Researcher: The target is the bacterial FAD assembly factor SdhE: MRADRAKVLWRCRRGIRELDSVLRPFAEDCYDELSPLEKTRLQTLLGCQDTQILDWVLGREIPDEEGLQSLVDSIIRYSQKSRLTGMV

The starting nanobody, numbered sequentially along its chain, is: EVQLVESGGGVVQPGGSLRLSCAASGFAFSKYIMYWYRQAAGIERELIARILPNGRAYYVDSVKGRFTISRDNSENTMYLQMNSLRAEDTGLYYCAKVGIDRDGFVFYIWGQGTLVTVSS

In silico complex, binder last:
């Protein structure tokens, strides 16, 4: 068991439907395959306020940091990719 | 209903120019980041540019200096001016915005795409 993975998954429980719907699947399915830098970026993202993360994932704002911009794009793309694969 | 309709694609020679349009409806266009993606044969769609509600633009390195994204919030339309086109720019160009379904799932909403072919 990886302690960092368990902590990340716990921190993805924001109690906001929109955030939980994009953050939890990404962390559950993708975290172990992320590079150490990307894992650090995800932990940084999870430390931000819910309203700020929400603005990012709903396409109203972008993070100033390019690495976080990349991560947010990946999170949204994973949600869409998962939905497209699940559509029959 | 959210709709995005791209137009302006066509066949051009290398070094040529094209201007793409994305007509948007069914949402508060002025409040959302808008995106241009492109898809070459055999490759997943790739982001090329995005534009914030206030008009601030971001580009990937391969198009910086050649492409200009813009928006007209009063007309609910986004544009992509493409100059100095290269063969590698050939592909299907999509506009996009972030959407959310009734269950709270977040995803990109896409238009149908407009084809750009750069050939001599």

Modeller: Every structure and change in binding here is predicted, not measured.

Researcher: Is there any predicted binding penalty from Leu52→Ala in CDR2 with Asp103→Asn in CDR3?

Modeller: None; it's a bonus, and this mutant becomes the template for further mutations. Ala52 still rests against target Ile62, while Asn103, like the aspartate, only grazes target Arg17. The binder's Ile33 now reaches Ile62, its Arg50 packs against target Gln69, and its Arg56 forms a salt bridge with target Asp64. A smaller residue 52 may let the target loop settle closer, but neither mutation can be credited alone.

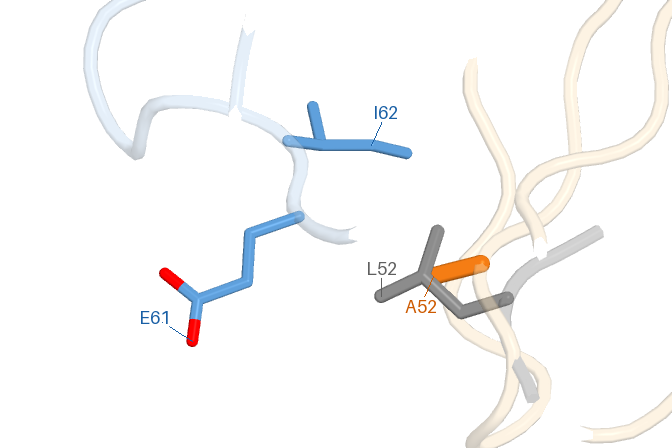
Leu52→Ala beside target Glu61 and Ile62, with the old side chain gray, the new one orange and target residues blue. The close-ups each come from a single predicted structure, whose polar contacts are dashed; the description keeps to bonds found in a majority of the models.

Researcher: Does binding survive Ile33→Gln in CDR1 intact?

Modeller: Yes, it is predicted to be about the same, so the template stays. Glutamine keeps the backbone hydrogen bond to target Gly59 and the packing against Gly59 and Ile62, but lets go of Arg60 and Glu61. The binder's Arg50 trades its contacts with target Ile62 and Gln69 for a salt bridge to Glu66, so gains may offset losses.

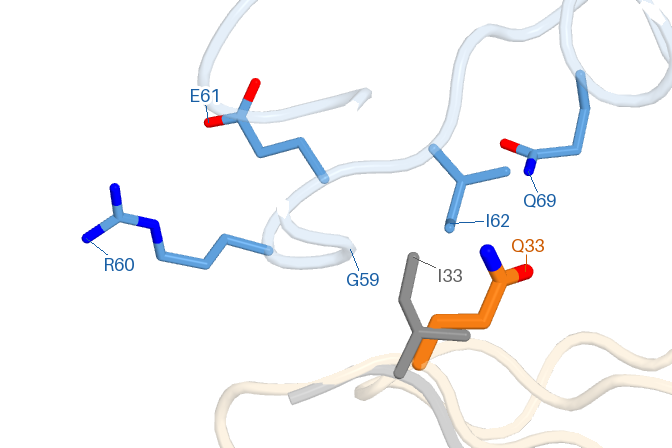
Ile33→Gln with target Gly59 through Ile62 and Gln69.

Researcher: Is Tyr32→Phe in CDR1 with Arg50→Met in CDR2 expected to increase affinity?

Modeller: No; no real change is expected, and neither is kept. Either ring at 32 only brushes target Leu58 and Gly59. Met50 preserves packing against target Ile62 and Gln69 but loses arginine's hydrogen bond to Gln69 and salt bridge to Asp73. The binder's Tyr37 picks up a hydrogen bond to Asp73, which may compensate.

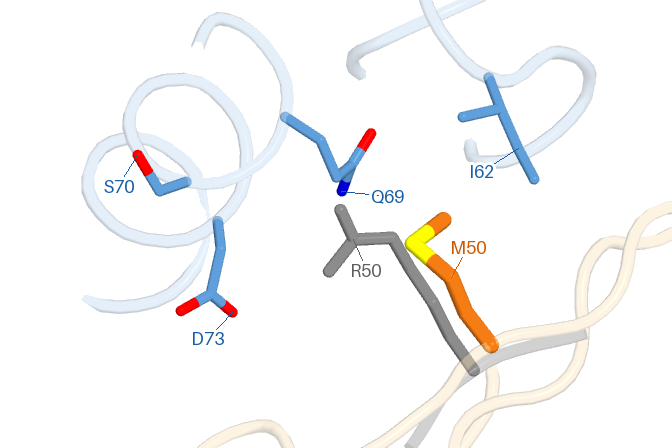
Arg50→Met with target Ile62, Gln69, Ser70 and Asp73.

Researcher: Give a verdict on Tyr58→Ser in CDR2: tighter, looser, or the same binding?

Modeller: Tighter, by prediction, and Ser58 joins the template. Tyrosine lies against target Glu66, whereas serine hydrogen bonds to Gln69 on the same helix. The binder's Arg56 also gains packing against target Ile62, though its Arg45 and Gly104 lose backbone hydrogen bonds. A short hydroxyl side chain seems to suit this polar surface better than a bulky ring.

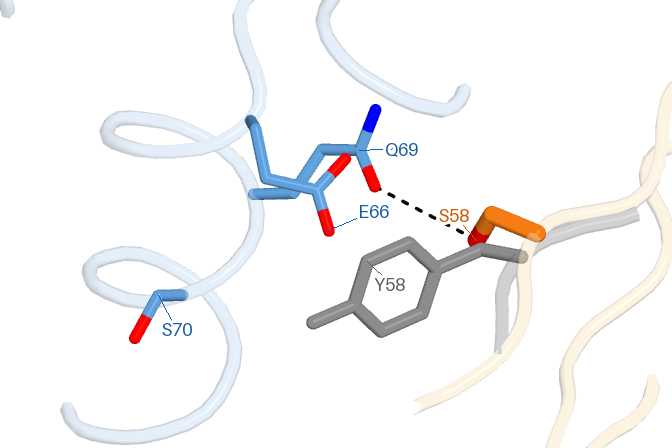
Tyr58→Ser with target Glu66, Gln69 and Ser70.

Researcher: What does Tyr108→His in CDR3 do to affinity?

Modeller: It lowers the predicted affinity, so Tyr108 stays. Histidine keeps the backbone hydrogen bond to target Gln80 and adds another bond to it, but gives up packing against Ile76 and Arg77. The binder's Arg50 also loses its hydrogen bond to target Gln69. The new polar contact apparently cannot replace the larger ring's cover of the helix.

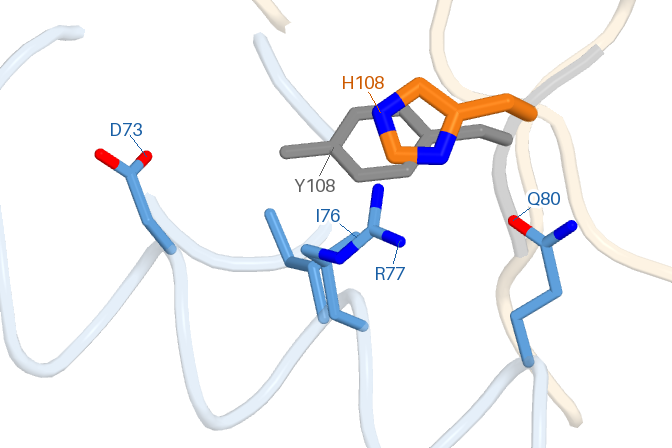
Tyr108→His with target Asp73, Ile76, Arg77 and Gln80.

Researcher: Any binding penalty from Val98→Glu in CDR3?

Modeller: Yes, a large predicted penalty, and the mutation is dropped. Valine sits against target Leu58 and Gly59. The mutant has no reliable bound structure, so its contacts are unknown, but burying a carboxylate against this nonpolar patch would probably be costly.

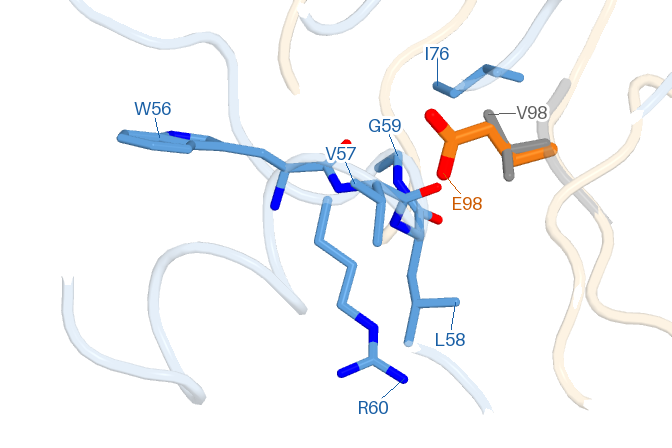
Val98→Glu laid onto the template's pose, with target Trp56 through Arg60 and Ile76.

Researcher: Does binding survive Tyr108→Arg intact?

Modeller: No, it is predicted to weaken, and the template keeps tyrosine. The backbone hydrogen bond to target Gln80 persists, but packing against Ile76 and Arg77 goes, as does the bond from binder Arg50 to target Gln69. Histidine shows the same losses, suggesting that tyrosine's fit against the helix matters.

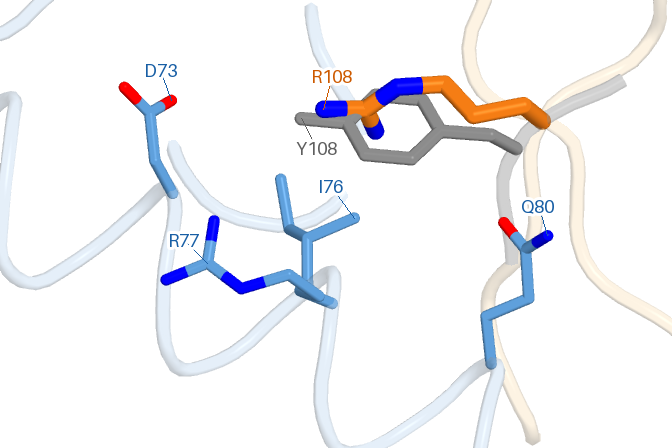
Tyr108→Arg with target Asp73, Ile76, Arg77 and Gln80.

Researcher: Is Phe107→Met in CDR3 expected to increase affinity?

Modeller: No; it is expected to stay level, and Phe107 remains. The ring touches target Gln80 and Arg83, while methionine touches only Gln80. The binder's Ile100 also shifts from target Glu18 to Leu58. A flexible nonpolar chain seems an adequate substitute for the ring.

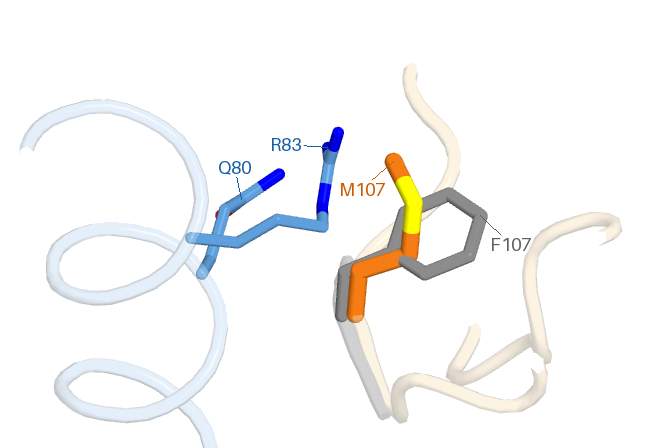
Phe107→Met with target Gln80 and Arg83.

Researcher: Tighter, looser, or the same for Arg50→Tyr?

Modeller: Looser in the prediction, so Arg50 stays. Tyrosine packs against target Ile62 and Gln69 but lacks arginine's bonds to Gln69 and Asp73. The Met50 mutant lacks those too without penalty, in an earlier template, so that is unlikely to be the whole reason. Here the binder's Ser58 also loses its hydrogen bond to Gln69, perhaps because the rigid ring crowds it.

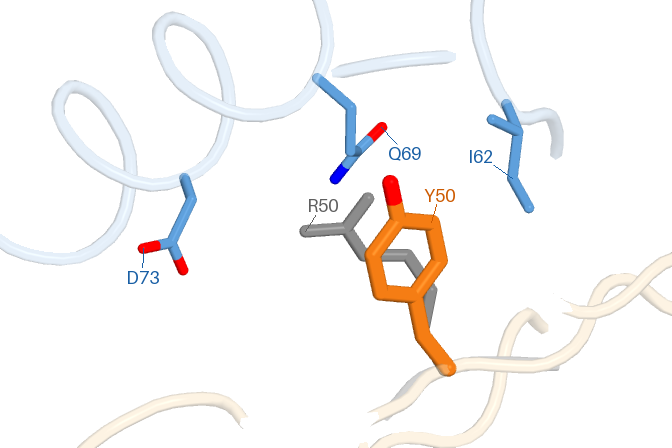
Arg50→Tyr with target Ile62, Gln69 and Asp73.

Researcher: What do Ile33→Thr and Ser58→Tyr together do to affinity?

Modeller: They lower the computed affinity, and neither is kept. Thr33 holds the backbone bond to target Gly59 but loses Arg60 and Glu61. Tyr58 rests against target Gln69 without serine's hydrogen bond, and the binder's Arg56 releases target Ile62. Since Gln33 tolerates similar losses and Tyr58 reverses an earlier gain, position 58 is the likelier cause, though this pair cannot establish it.

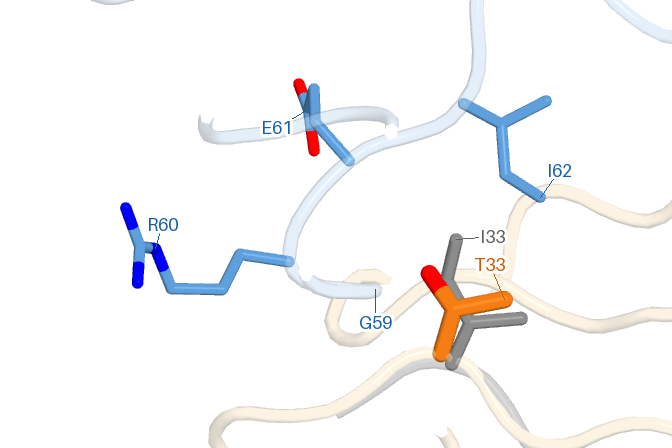
Ile33→Thr with target Gly59 through Ile62.

Researcher: Any binding penalty from Asn103→Gln in CDR3?

Modeller: None is predicted, and no bonus either, so Asn103 stays. Asparagine only skims target Arg17 and Ser21, while glutamine makes a backbone hydrogen bond to Ser21. Such a bond may gain little if it merely replaces one to water.

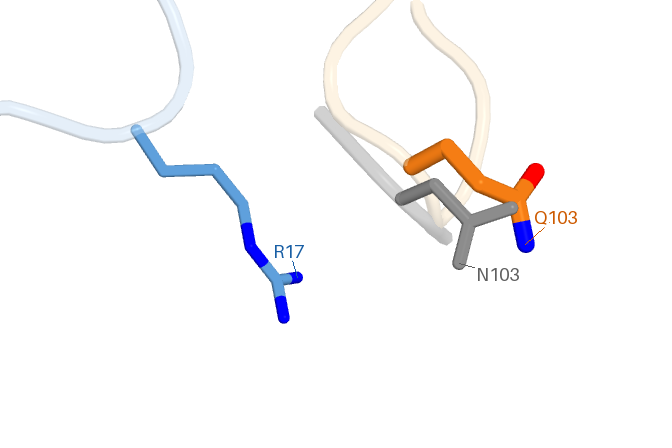
Asn103→Gln with target Arg17.

Researcher: Does binding survive Ile33→Val intact?

Modeller: Yes, and it is predicted to improve, so Val33 enters the template. Although a carbon shorter, valine keeps the backbone bond to target Gly59 and all the packing from Gly59 through Ile62. In the binder's framework, Arg45 regains its backbone hydrogen bond to target Arg77, and Leu47 meets target Asp73. The local contacts don't explain the gain; the smaller side chain may let the whole binder seat better.

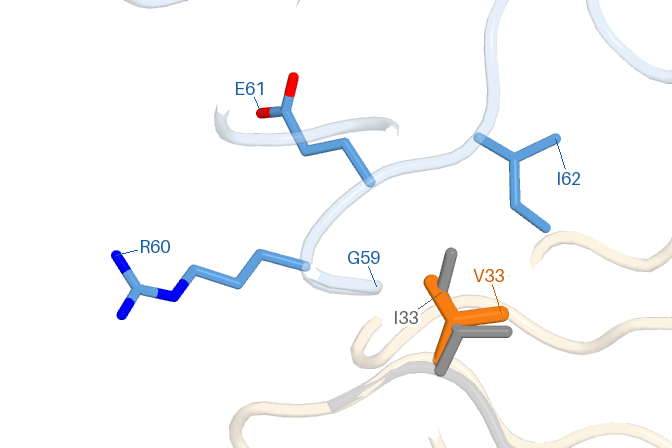
Ile33→Val with target Gly59 through Ile62.

Researcher: Is Val33→Asp with Tyr108→Gln expected to increase affinity?

Modeller: No; a large decrease is expected, and both are discarded. No dependable pose emerges. Aspartate would put a negative charge where valine lies along the target loop near Glu61, and glutamine would remove the ring covering target Ile76 and Arg77. Either could hurt, and their shares cannot be separated.

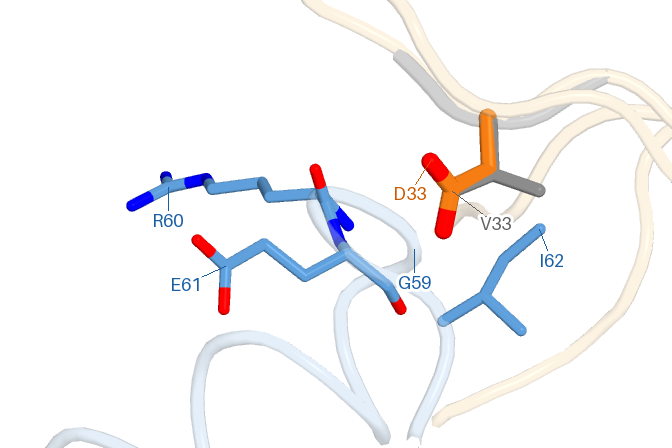
Val33→Asp laid onto the template's pose, with target Gly59 through Ile62.

Researcher: What is the verdict on Tyr35→Val in CDR1 with Val106→Glu in CDR3?

Modeller: Far looser, as modelled, so the template stands. Tyr35 makes only glancing contact with target Gly59, Asp73 and Ile76, while Val106 nestles against target Val22 and Ile76, its backbone bonding to Ser79. The mutant cannot be placed with confidence. A charge in that nonpolar hollow is a plausible cause, but losing the tyrosine may also matter.

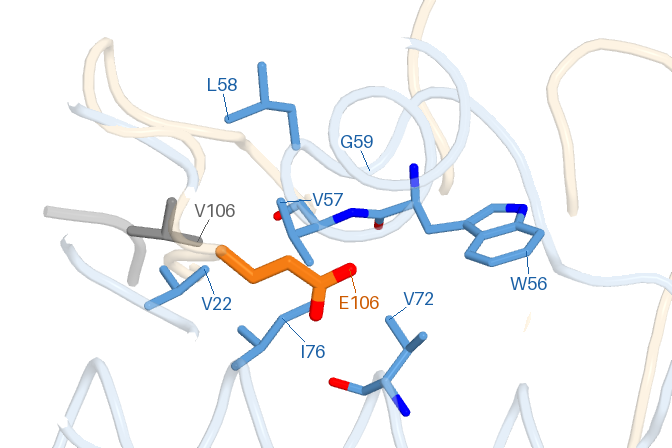
Val106→Glu laid onto the template's pose, with target residues including Val22, Val57, Leu58 and Ile76.

Researcher: What does Phe105→Leu in CDR3 do to affinity?

Modeller: Nothing meaningful; predicted affinity holds steady, and Phe105 stays. Phenylalanine lies against target Ser21 and Arg83, and leucine keeps only Arg83. Neither the aromatic ring nor the Ser21 contact appears essential.

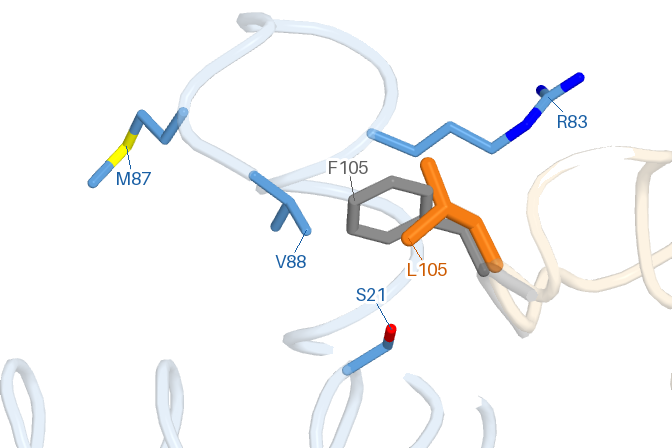
Phe105→Leu with target Ser21, Arg83, Met87 and Val88.

Researcher: Any binding penalty from Phe105→Tyr?

Modeller: Neither penalty nor bonus is predicted, and the template is unchanged. Tyrosine covers target Ser21 and Arg83 as phenylalanine does, and its hydroxyl finds no new bond. Together with leucine, this suggests a tolerant position.

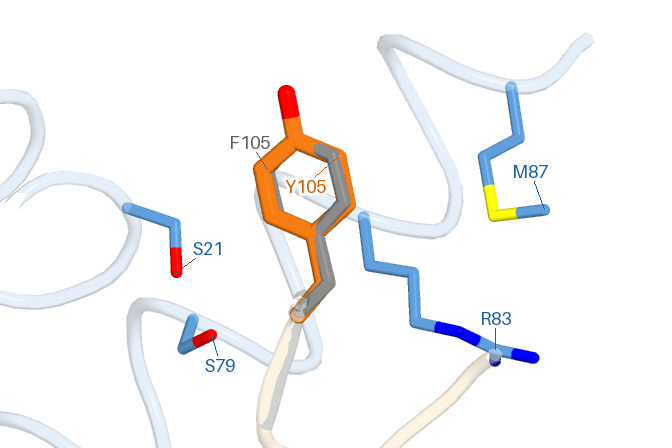
Phe105→Tyr with target Ser21, Ser79, Arg83 and Met87.

Researcher: Does binding survive Arg102→Trp and Val106→Ile, both in CDR3?

Modeller: Yes, predicted binding is intact but no better, so neither is adopted. Trp102 makes a backbone hydrogen bond to target Arg17, which Arg102 hardly reaches. Ile106 keeps target Val22 and Ser79 while exchanging Ile76 for Val57 and Leu58, so the hollow seems to accept a slightly larger nonpolar group. Binder Asn103 and Gly104 gain backbone bonds and Arg45 loses its own, with no net benefit.

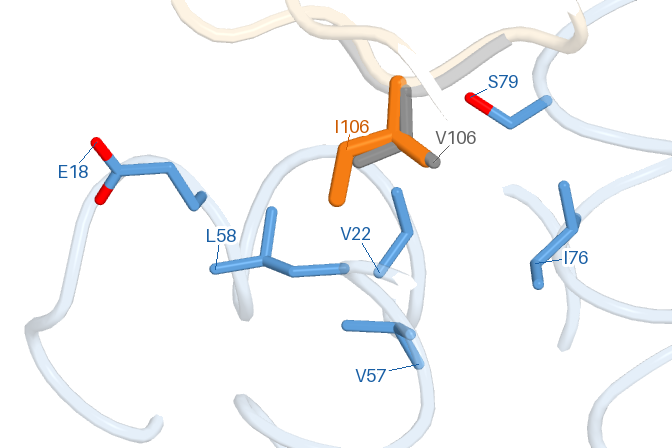
Val106→Ile with target Glu18, Val22, Val57, Leu58, Ile76 and Ser79.

Researcher: Is Ala52→Val in CDR2 expected to increase affinity?

Modeller: No; little change is expected, and Ala52 stays. Both side chains touch target Ile62, so there appears to be room for either. The binder's Arg50 gains packing against target Gln69, while its Leu47 and Phe107 lose target Asp73 and Arg83, respectively.

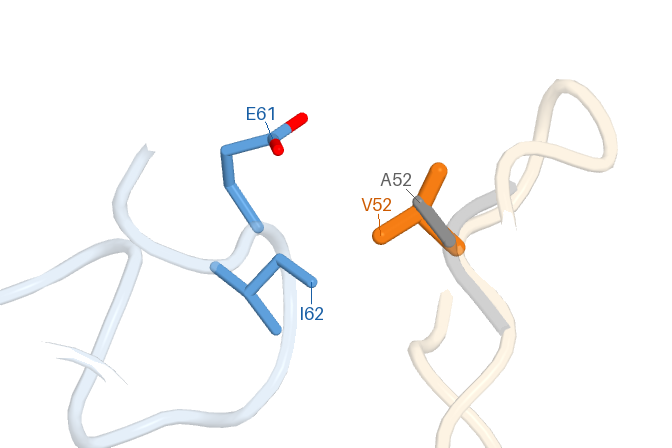
Ala52→Val with target Glu61 and Ile62.

Researcher: Tighter, looser, or the same for Ser58→Thr in CDR2 with Arg102→Glu in CDR3?

Modeller: About the same, by prediction, and neither is carried forward. Thr58 leans on target Gln69 instead of hydrogen bonding to it, hinting that small size matters more here than that bond. Arg102 only grazes target Arg17 and Glu102 makes no lasting contact, which may be why reversing the charge is tolerated.

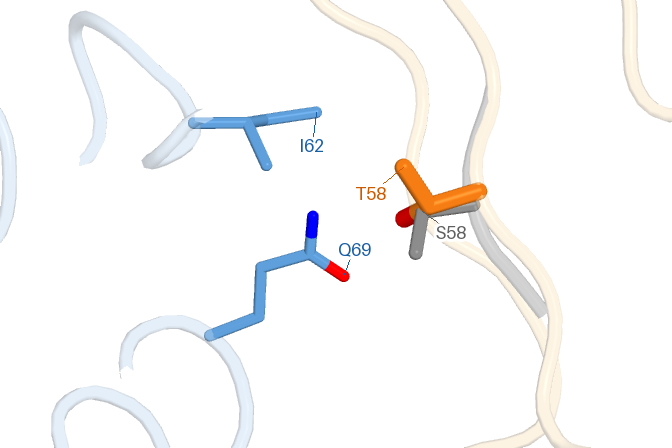
Ser58→Thr with target Ile62 and Gln69.

Researcher: Which design is best overall?

Modeller: The template carrying Ile33→Val, Leu52→Ala, Tyr58→Ser and Asp103→Asn, which is predicted to bind far better than the start: EVQLVESGGGVVQPGGSLRLSCAASGFAFSKYVMYWYRQAAGIERELIARIAPNGRASYVDSVKGRFTISRDNSENTMYLQMNSLRAEDTGLYYCAKVGIDRNGFVFYIWGQGTLVTVSS

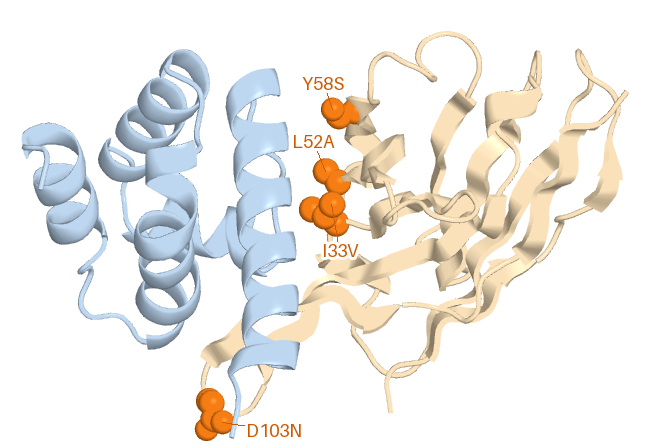
The final complex, with the target pale blue, the binder pale orange and side chains that differ from the start as orange spheres.

Researcher: What does this target want from a binder?

Modeller: The predictions favor compact side chains facing the target's Gly59 to Ile62 loop and the helix after it. On the binder, that means valine at 33, alanine or valine at 52, and serine or perhaps threonine at 58. Binder Arg50 and Arg56 pair with target Asp73 and Asp64, although methionine at 50 is tolerated in one double mutant.

In CDR3, they favor nonpolar residues against the target's Val22, Leu58 and Ile76: valine at 98 and valine or isoleucine at 106. Tyrosine is preferred at 108, lying across target Ile76 and Arg77. Binder positions 105 and 107 accept other sizeable, mostly nonpolar side chains, and 102 and 103 appear permissive.

They disfavor tyrosine at 50 or 58, histidine or arginine at 108, and especially glutamate at 98. Acidic residues at 33 and 106 also look risky, though each appears only alongside another mutation.